# A minibinder interface on the DNA-binding protein HU

The target is the DNA-binding protein HU from Lacticaseibacillus: MVNKKSSSGAVVNQKEFVHRIQLSAKEAGVRLPATTVNLLVNLYHLEIASALENREKVKLMKFGNFEVRKRAARKGRNLRTGQEVKVPAKEVPVFTAGLSLKDAVNFSKQSTKSL

The starting design is a minibinder of 94 residues: DDYDPELARELAAALDEFSGESRSAFVARLSSLLADDDESVDPELDSAASFVVRLMPELFEGIRSRFSGDPSLRRMANRLILKFVRFNLAGLDQ

Structure prediction before any mutation:
Amino acid sequence: MVNKKSSSGAVVNQKEFVHRIQLSAKEAGVRLPATTVNLLVNLYHLEIASALENREKVKLMKFGNFEVRKRAARKGRNLRTGQEVKVPAKEVPVFTAGLSLKDAVNFSKQSTKSL
Amino acid sequence: DDYDPELARELAAALDEFSGESRSAFVARLSSLLADDDESVDPELDSAASFVVRLMPELFEGIRSRFSGDPSLRRMANRLILKFVRFNLAGLDQ
Repeated sequence: MVNKKSSSGAVVNQKEFVHRIQLSAKEAGVRLPATTVNLLVNLYHLEIASALENREKVKLMKFGNFEVRKRAARKGRNLRTGQEVKVPAKEVPVFTAGLSLKDAVNFSKQSTKSL
Repeated sequence: DDYDPELARELAAALDEFSGESRSAFVARLSSLLADDDESVDPELDSAASFVVRLMPELFEGIRSRFSGDPSLRRMANRLILKFVRFNLAGLDQ
């Protein structure tokens, strides 16, 4: 049996994701080896990392944005003990989904209800 | 697997011309280096990536130079180049 079903929700690993891109490209008339597609996927990741290292924002039209955000140092409270704690300043990478991506996940993929 | 046969043959020919190391030995060495996540192998990864760039500069020089300024990005780029080369060279033995 070569087709195995995931028990908790399928995970698309990078190998399968690359294969899906390869097939989609083929349908559009672009034929590339999987190794070439995987190279491009990894270069895509590297360019995002490079841009963020330089504190540039990566805006991908209709998909979303990558940026580095700063969180100021602040005081918080330990909910278990009630004691004040200091939360240090830090920088974090953030992805913010664009509208088209948010729509794709929620809604307008209608249920087949009543329509 | 879906490797690039023409590229693989070019890489193999360049390897034969410029190295005393056999293709299978080189593939095995890259596999060993790439399996190790420890930073202690980074000098060897850097050396191997530099060698591969010399084998095919038109393909790899841009990638290597683009990401050379930051140690973390350099490590990622070196590993990317070596994975690409290993995969295609190994494909010739299929």

The site is mostly helical. Target L39, L43 and L46 form a hydrophobic strip, with target Q22 and T35 toward one end and target E47, S50, E53 and N54 toward the other. The binder meets it with helices 4 and 5, the loop between them and its N-terminus.

All structures and binding outcomes here come from computation, and none has been measured. Each trial makes two changes to the parent, the best design so far. Target residues are labelled as such, and all others belong to the binder.

## Helices 4 and 5 along the hydrophobic strip

Trial 1 changes L to A at position 73 and N to Y at position 88, both in helix 5. L73 rests against target A49 and S50, while N88 hydrogen-bonds to target T35. The result is a large predicted loss. The variant has no reliable modelled pose, but alanine plausibly leaves a gap, and tyrosine may be too bulky to replace asparagine.

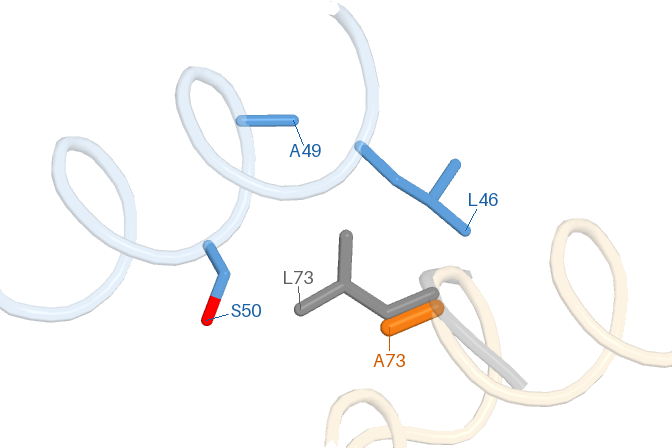
L to A at position 73, overlaid on the parent's pose, with the old side chain gray, the new one orange and target L46, A49 and S50 blue. The close-ups each come from a single predicted structure, whose polar contacts are dashed; only those that persist from model to model count as bonds in the text.

Trial 2 combines D to W at position 4 with L to N at position 73. D4, in the N-terminal loop, only grazes target P33 and T35, whereas L73 lies against target A49 and S50. Predicted affinity falls. The binder's placement is uncertain, but since asparagine is close to leucine in size, polarity may be unwelcome at position 73.

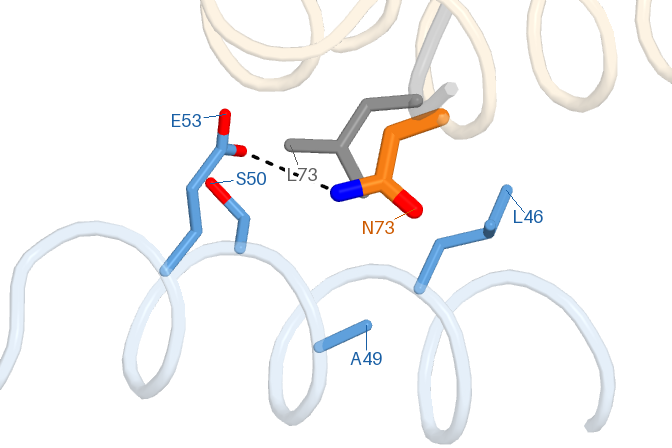
L to N at position 73, beside target L46, A49, S50 and E53.

In trial 3, I to V at position 63 shortens a helix 4 residue that touches target L43, and L to S at position 73 alters the contact with target A49 and S50. Predicted binding is much weaker. Again no dependable pose emerges. These three variants all remove L73, which suggests that its packing matters, although the accompanying changes may contribute.

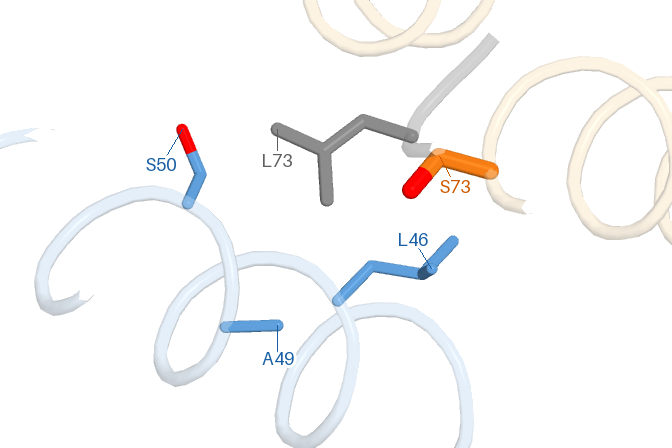
L to S at position 73, near target L46, A49 and S50.

Trial 4 makes F to Q at position 67 and N to F at position 88. The F67 ring in helix 4 lies across target L46, E47 and S50, and N88 bonds to target T35. Predicted affinity falls sharply. The new contacts cannot be assigned with confidence, but glutamine lacks a broad nonpolar face and a phenylalanine side chain cannot supply the hydrogen bond, so either could be responsible.

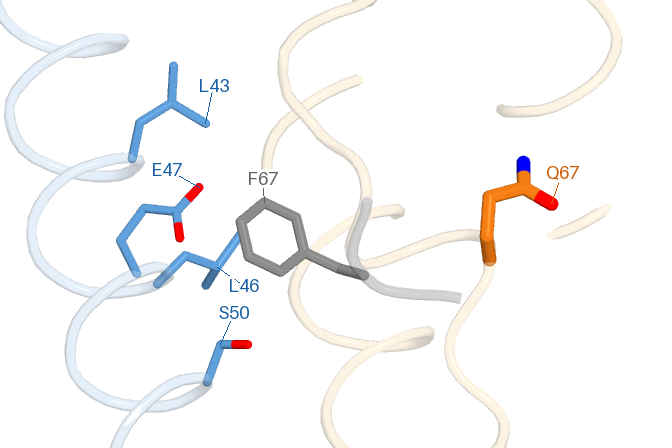
F to Q at position 67, overlaid on the parent's pose, with target L43, L46, E47 and S50.

## The connecting loop and target E53

Trial 5 changes D to S at position 70 and K to E at position 83. D70, in the connecting loop, sits against the similarly charged target E53, while K83 in helix 5 has no steady partner. The pair gives a predicted gain and is carried forward. S70 now hydrogen-bonds to target E53, and E83 to target N42. Relief of charge repulsion is a likely reason, though either new bond could help.

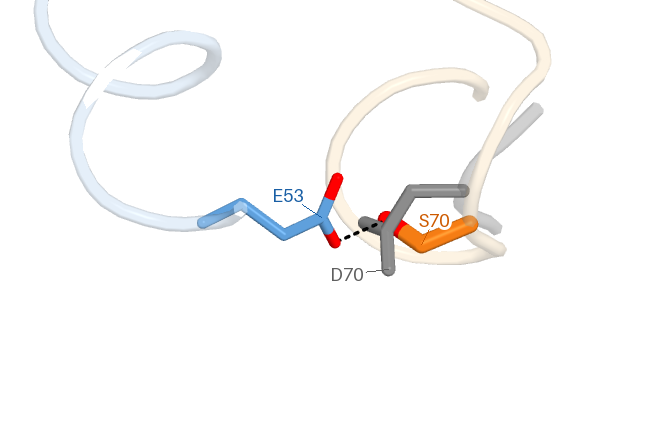
D to S at position 70, next to target E53.

Trial 6 pairs D to S at position 4, which brushes target T35, with S to N at position 70, the partner of target E53. Predicted binding is weaker. S4 remains peripheral, and N70 both bonds to and packs against target E53. D1 gains backbone bonds to target Q22 and A34, and L73 reaches target L46. These contacts do not explain the loss.

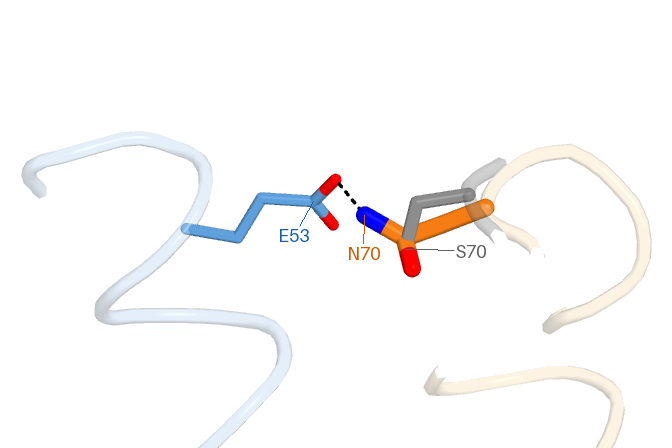
S to N at position 70, next to target E53.

## The N-terminus, the central face and its edges

Trial 7 makes D to E at position 2 and L to A at position 80. D2 hydrogen-bonds to target Q22, rests on target A34 and pairs its backbone with target A34 and T35. L80, in helix 5, touches target L39, N42 and L43. Predicted affinity rises greatly, and this variant becomes the parent. E2 keeps the backbone bond to target T35, while the D1 backbone takes over target Q22 and A34. A80 touches only target N42, and A77 now meets target L46. A smaller residue at position 80 may let helix 5 settle closer, but the trial does not separate the two changes.

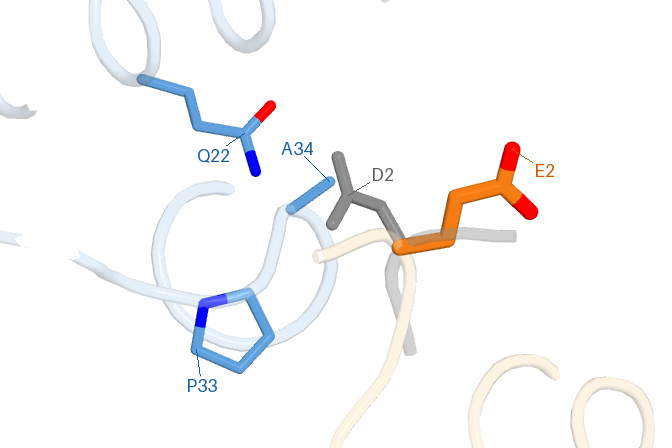
D to E at position 2, with target Q22, P33 and A34.

In trial 8, F to A at position 67 replaces the ring on target L46, E47 and S50, and F to I at position 87 replaces a helix 5 ring on target T35. A predicted loss follows. I87 maintains its contact, but A67 scarcely reaches target L46, and A77 loses that residue. Reduced packing around position 67 seems the likelier cause.

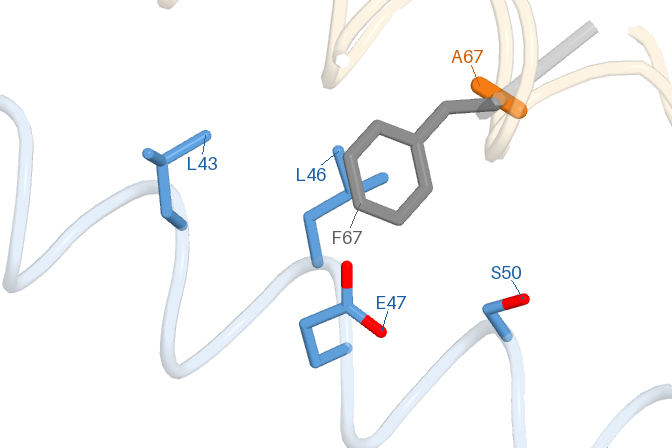
F to A at position 67, facing target L43, L46, E47 and S50.

Trial 9 changes G to Y at position 69, a loop site with no steady target contact, and F to D at position 87, which leans on target T35. Predicted binding is stronger, and both changes pass into the parent. Y69 hydrogen-bonds to target S50 and N54, while D87 only skims target T35. Tyrosine probably has the reach to engage this polar end of the site, although D87 may share the credit.

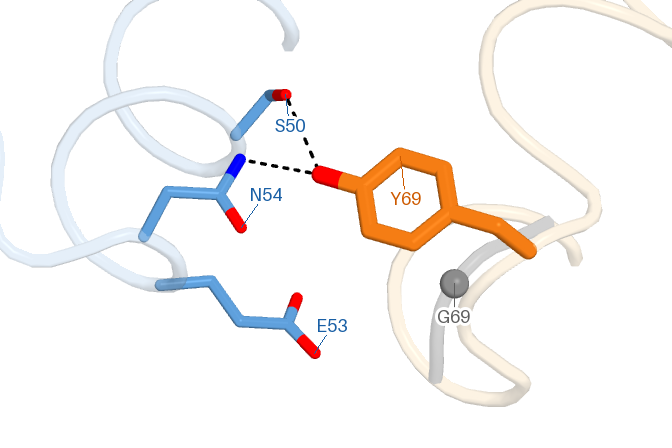
G to Y at position 69, with target S50, E53 and N54.

Trial 10 makes F to Q at position 84 and N to E at position 88. F84, in helix 5, covers target T35 and L39, and N88 touches and hydrogen-bonds to target T35. Predicted affinity falls. Q84 retains only target L39, whereas E88 preserves both interactions. The cost may lie in poorer nonpolar cover at position 84 or in the added charge at position 88.

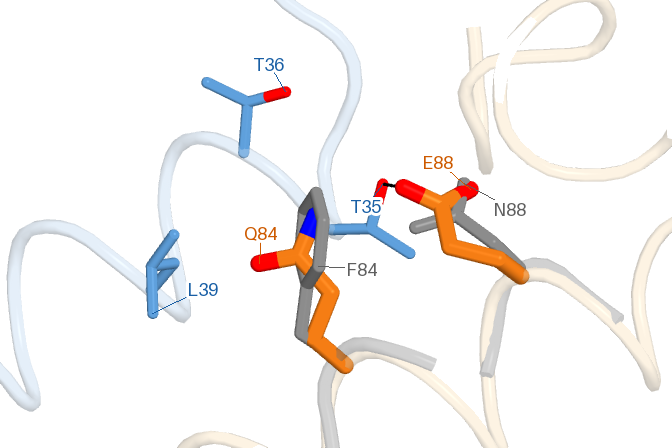
F to Q at position 84 and N to E at position 88, near target T35, T36 and L39.

Trial 11 combines E to D at position 2, whose backbone bonds to target T35, with A to S at position 80, which touches target N42. Predicted binding is essentially unchanged, and the parent is kept. Both contacts persist. Because aspartate returns at no evident cost, the small side chain at position 80 becomes the more plausible source of the gain in trial 7.

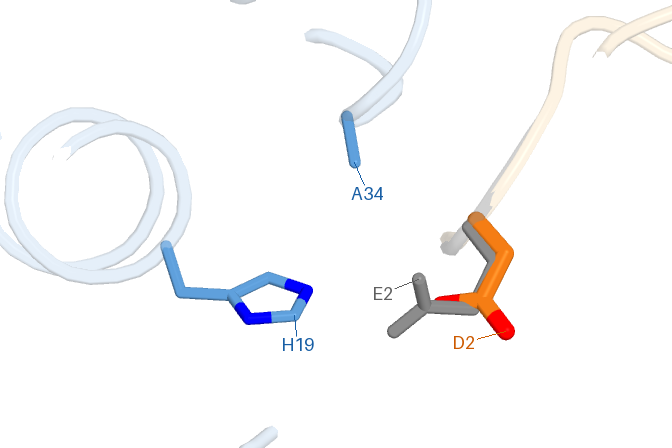
E to D at position 2, with target H19 and A34.

## Around target L46 and the periphery

Trial 12 changes F to V at position 67 and M to Y at position 76. F67 spans target L46, E47 and S50, and M76 in helix 5 touches target L46 and A49. The outcome is a predicted loss. Y76 hydrogen-bonds to target N42 and H45 and packs against both and target L46. However, V67 retains only target L46, and Y69 loses its bonds to target S50 and N54. The new contacts apparently fail to offset those lost.

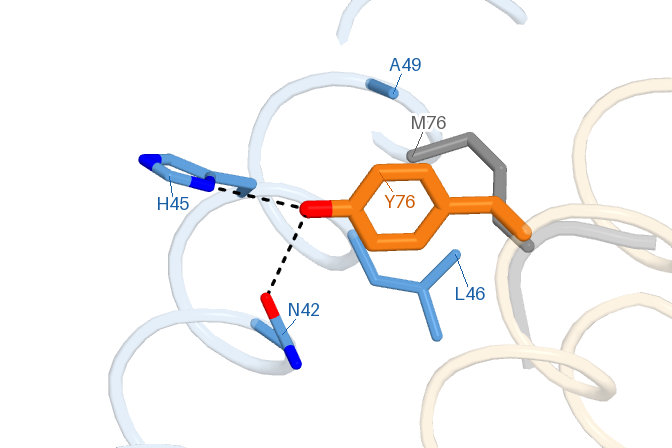
M to Y at position 76, among target N42, H45, L46 and A49.

In trial 13, E to D at position 2 accompanies R to F at position 64. E2 bonds through its backbone to target T35, and R64 in helix 4 has no lasting target contact. Predicted affinity holds about level, so the parent stays. D2 keeps the backbone bond, and F64 finds no partner. Y69 loses its bond to target N54, suggesting that this bond alone is dispensable.

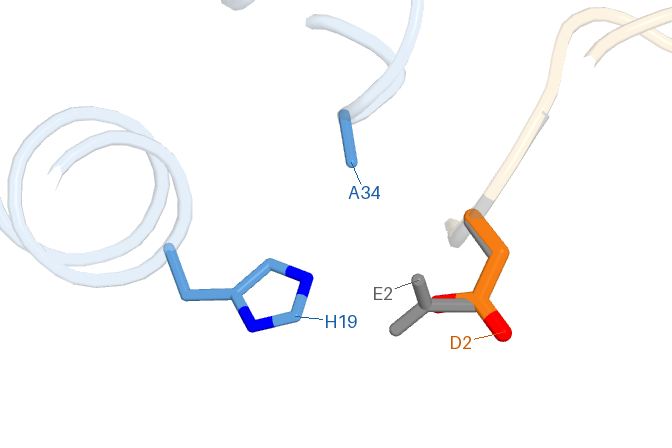
E to D at position 2, shown alongside target H19 and A34.

Trial 14 makes F to Q at position 67, over target L46, E47 and S50, and E to R at position 83, which in this parent hydrogen-bonds to target N38 and N42. Predicted binding weakens. Q67 makes no steady contact, R83 merely grazes target N38, and Y69 loses both bonds, although R66 gains packing against target E47. As in trial 12, removing the ring may also unsettle the adjacent loop.

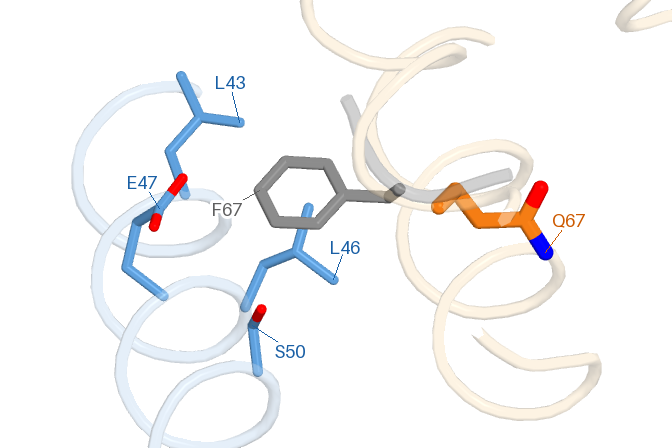
F to Q at position 67, facing target L43, L46, E47 and S50.

Trial 15 changes M to S at position 76, which touches target L46 and A49, and E to T at position 83, the partner of target N38 and N42. There is little predicted difference, and the parent is retained. S76 still meets target L46, T83 hardly reaches target N38, and Y69 adds a bond to the backbone of target S50. Neither M76 nor E83 appears essential, unless opposing effects cancel.

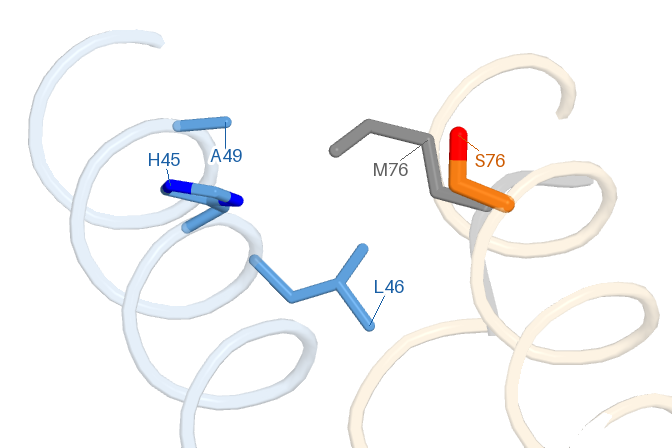
M to S at position 76, near target H45, L46 and A49.

Trial 16 pairs Y to E at position 3 with L to Y at position 73. Y3 lightly touches target P33 and T35, while L73 sits against target A49, S50 and E53. The predicted loss is large. E3 stays peripheral. Y73 packs against target L46, A49 and E53, and hydrogen-bonds to target E53 and the backbone of target A49. Meanwhile Y69 loses target N54, S70 loses target E53 and M76 loses target A49. The larger ring probably crowds its neighbours out of position.

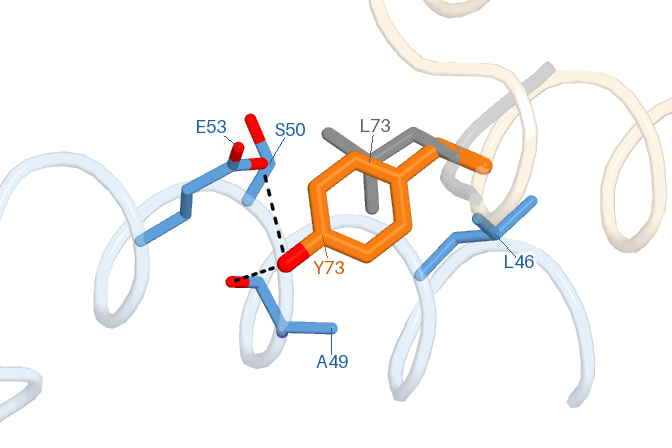
L to Y at position 73, with target L46, A49, S50 and E53.

Trial 17 makes D to G at position 4, which skims target P33 and T35, and F to A at position 67, which covers target L46, E47 and S50. Predicted affinity drops. Neither new residue holds a target contact, and the backbone bonds of D1 and E2 disappear, though M76 gains target H45 and D87 rests on target T35. Both the missing ring and a more flexible N-terminus could contribute.

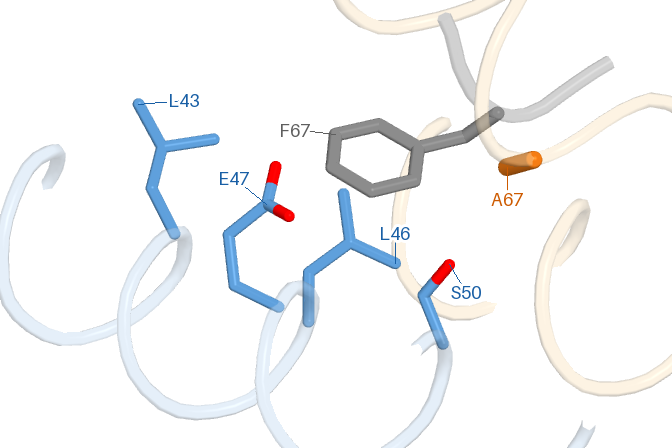
F to A at position 67, opposite target L43, L46, E47 and S50.

## The interface as a whole

The best design overall is the variant from trial 9: DEYDPELARELAAALDEFSGESRSAFVARLSSLLADDDESVDPELDSAASFVVRLMPELFEGIRSRFSYSPSLRRMANRAILEFVRDNLAGLDQ

It differs from the start at E2, Y69, S70, A80, E83 and D87. Its predicted binding is far stronger, and its interface is modelled with confidence.

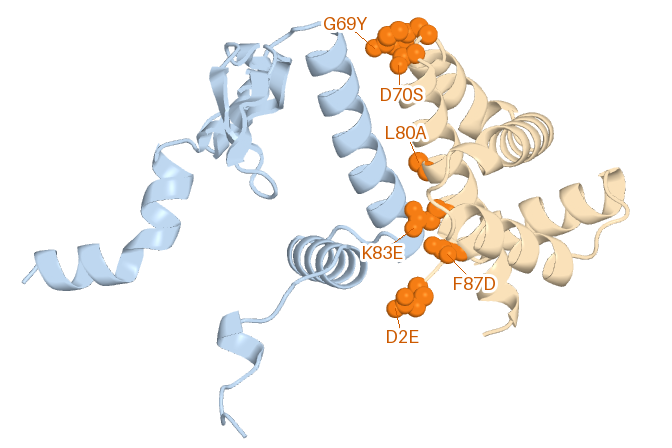
The final complex, with the target pale blue, the binder pale orange and the side chains that differ from the start as orange spheres.

The predictions favor an interface built on an aromatic F67 over target L46, E47 and S50, and a medium-sized aliphatic L73 against target A49 and S50. Every variant replacing either has weaker predicted binding, though always alongside a second change. Along the strip, the best design keeps nonpolar I63 on target L43 and F84 on target L39, flanked by a salt bridge from R66 to target E47 and a hydrogen bond from neutral N88 to target T35.

Around this core, the predictions favor a small residue at position 80, serine at position 70 beside target E53, and tyrosine at position 69 reaching target S50. The N-terminus attaches through its backbone, with either acidic residue tolerated at position 2, and positions 64, 76, 83 and 87 allow some variation. The models argue against a negative charge beside target E53, smaller or polar replacements at positions 67 and 73, and bulky residues at positions 73 and 76 whose new hydrogen bonds may come at the expense of neighbouring contacts.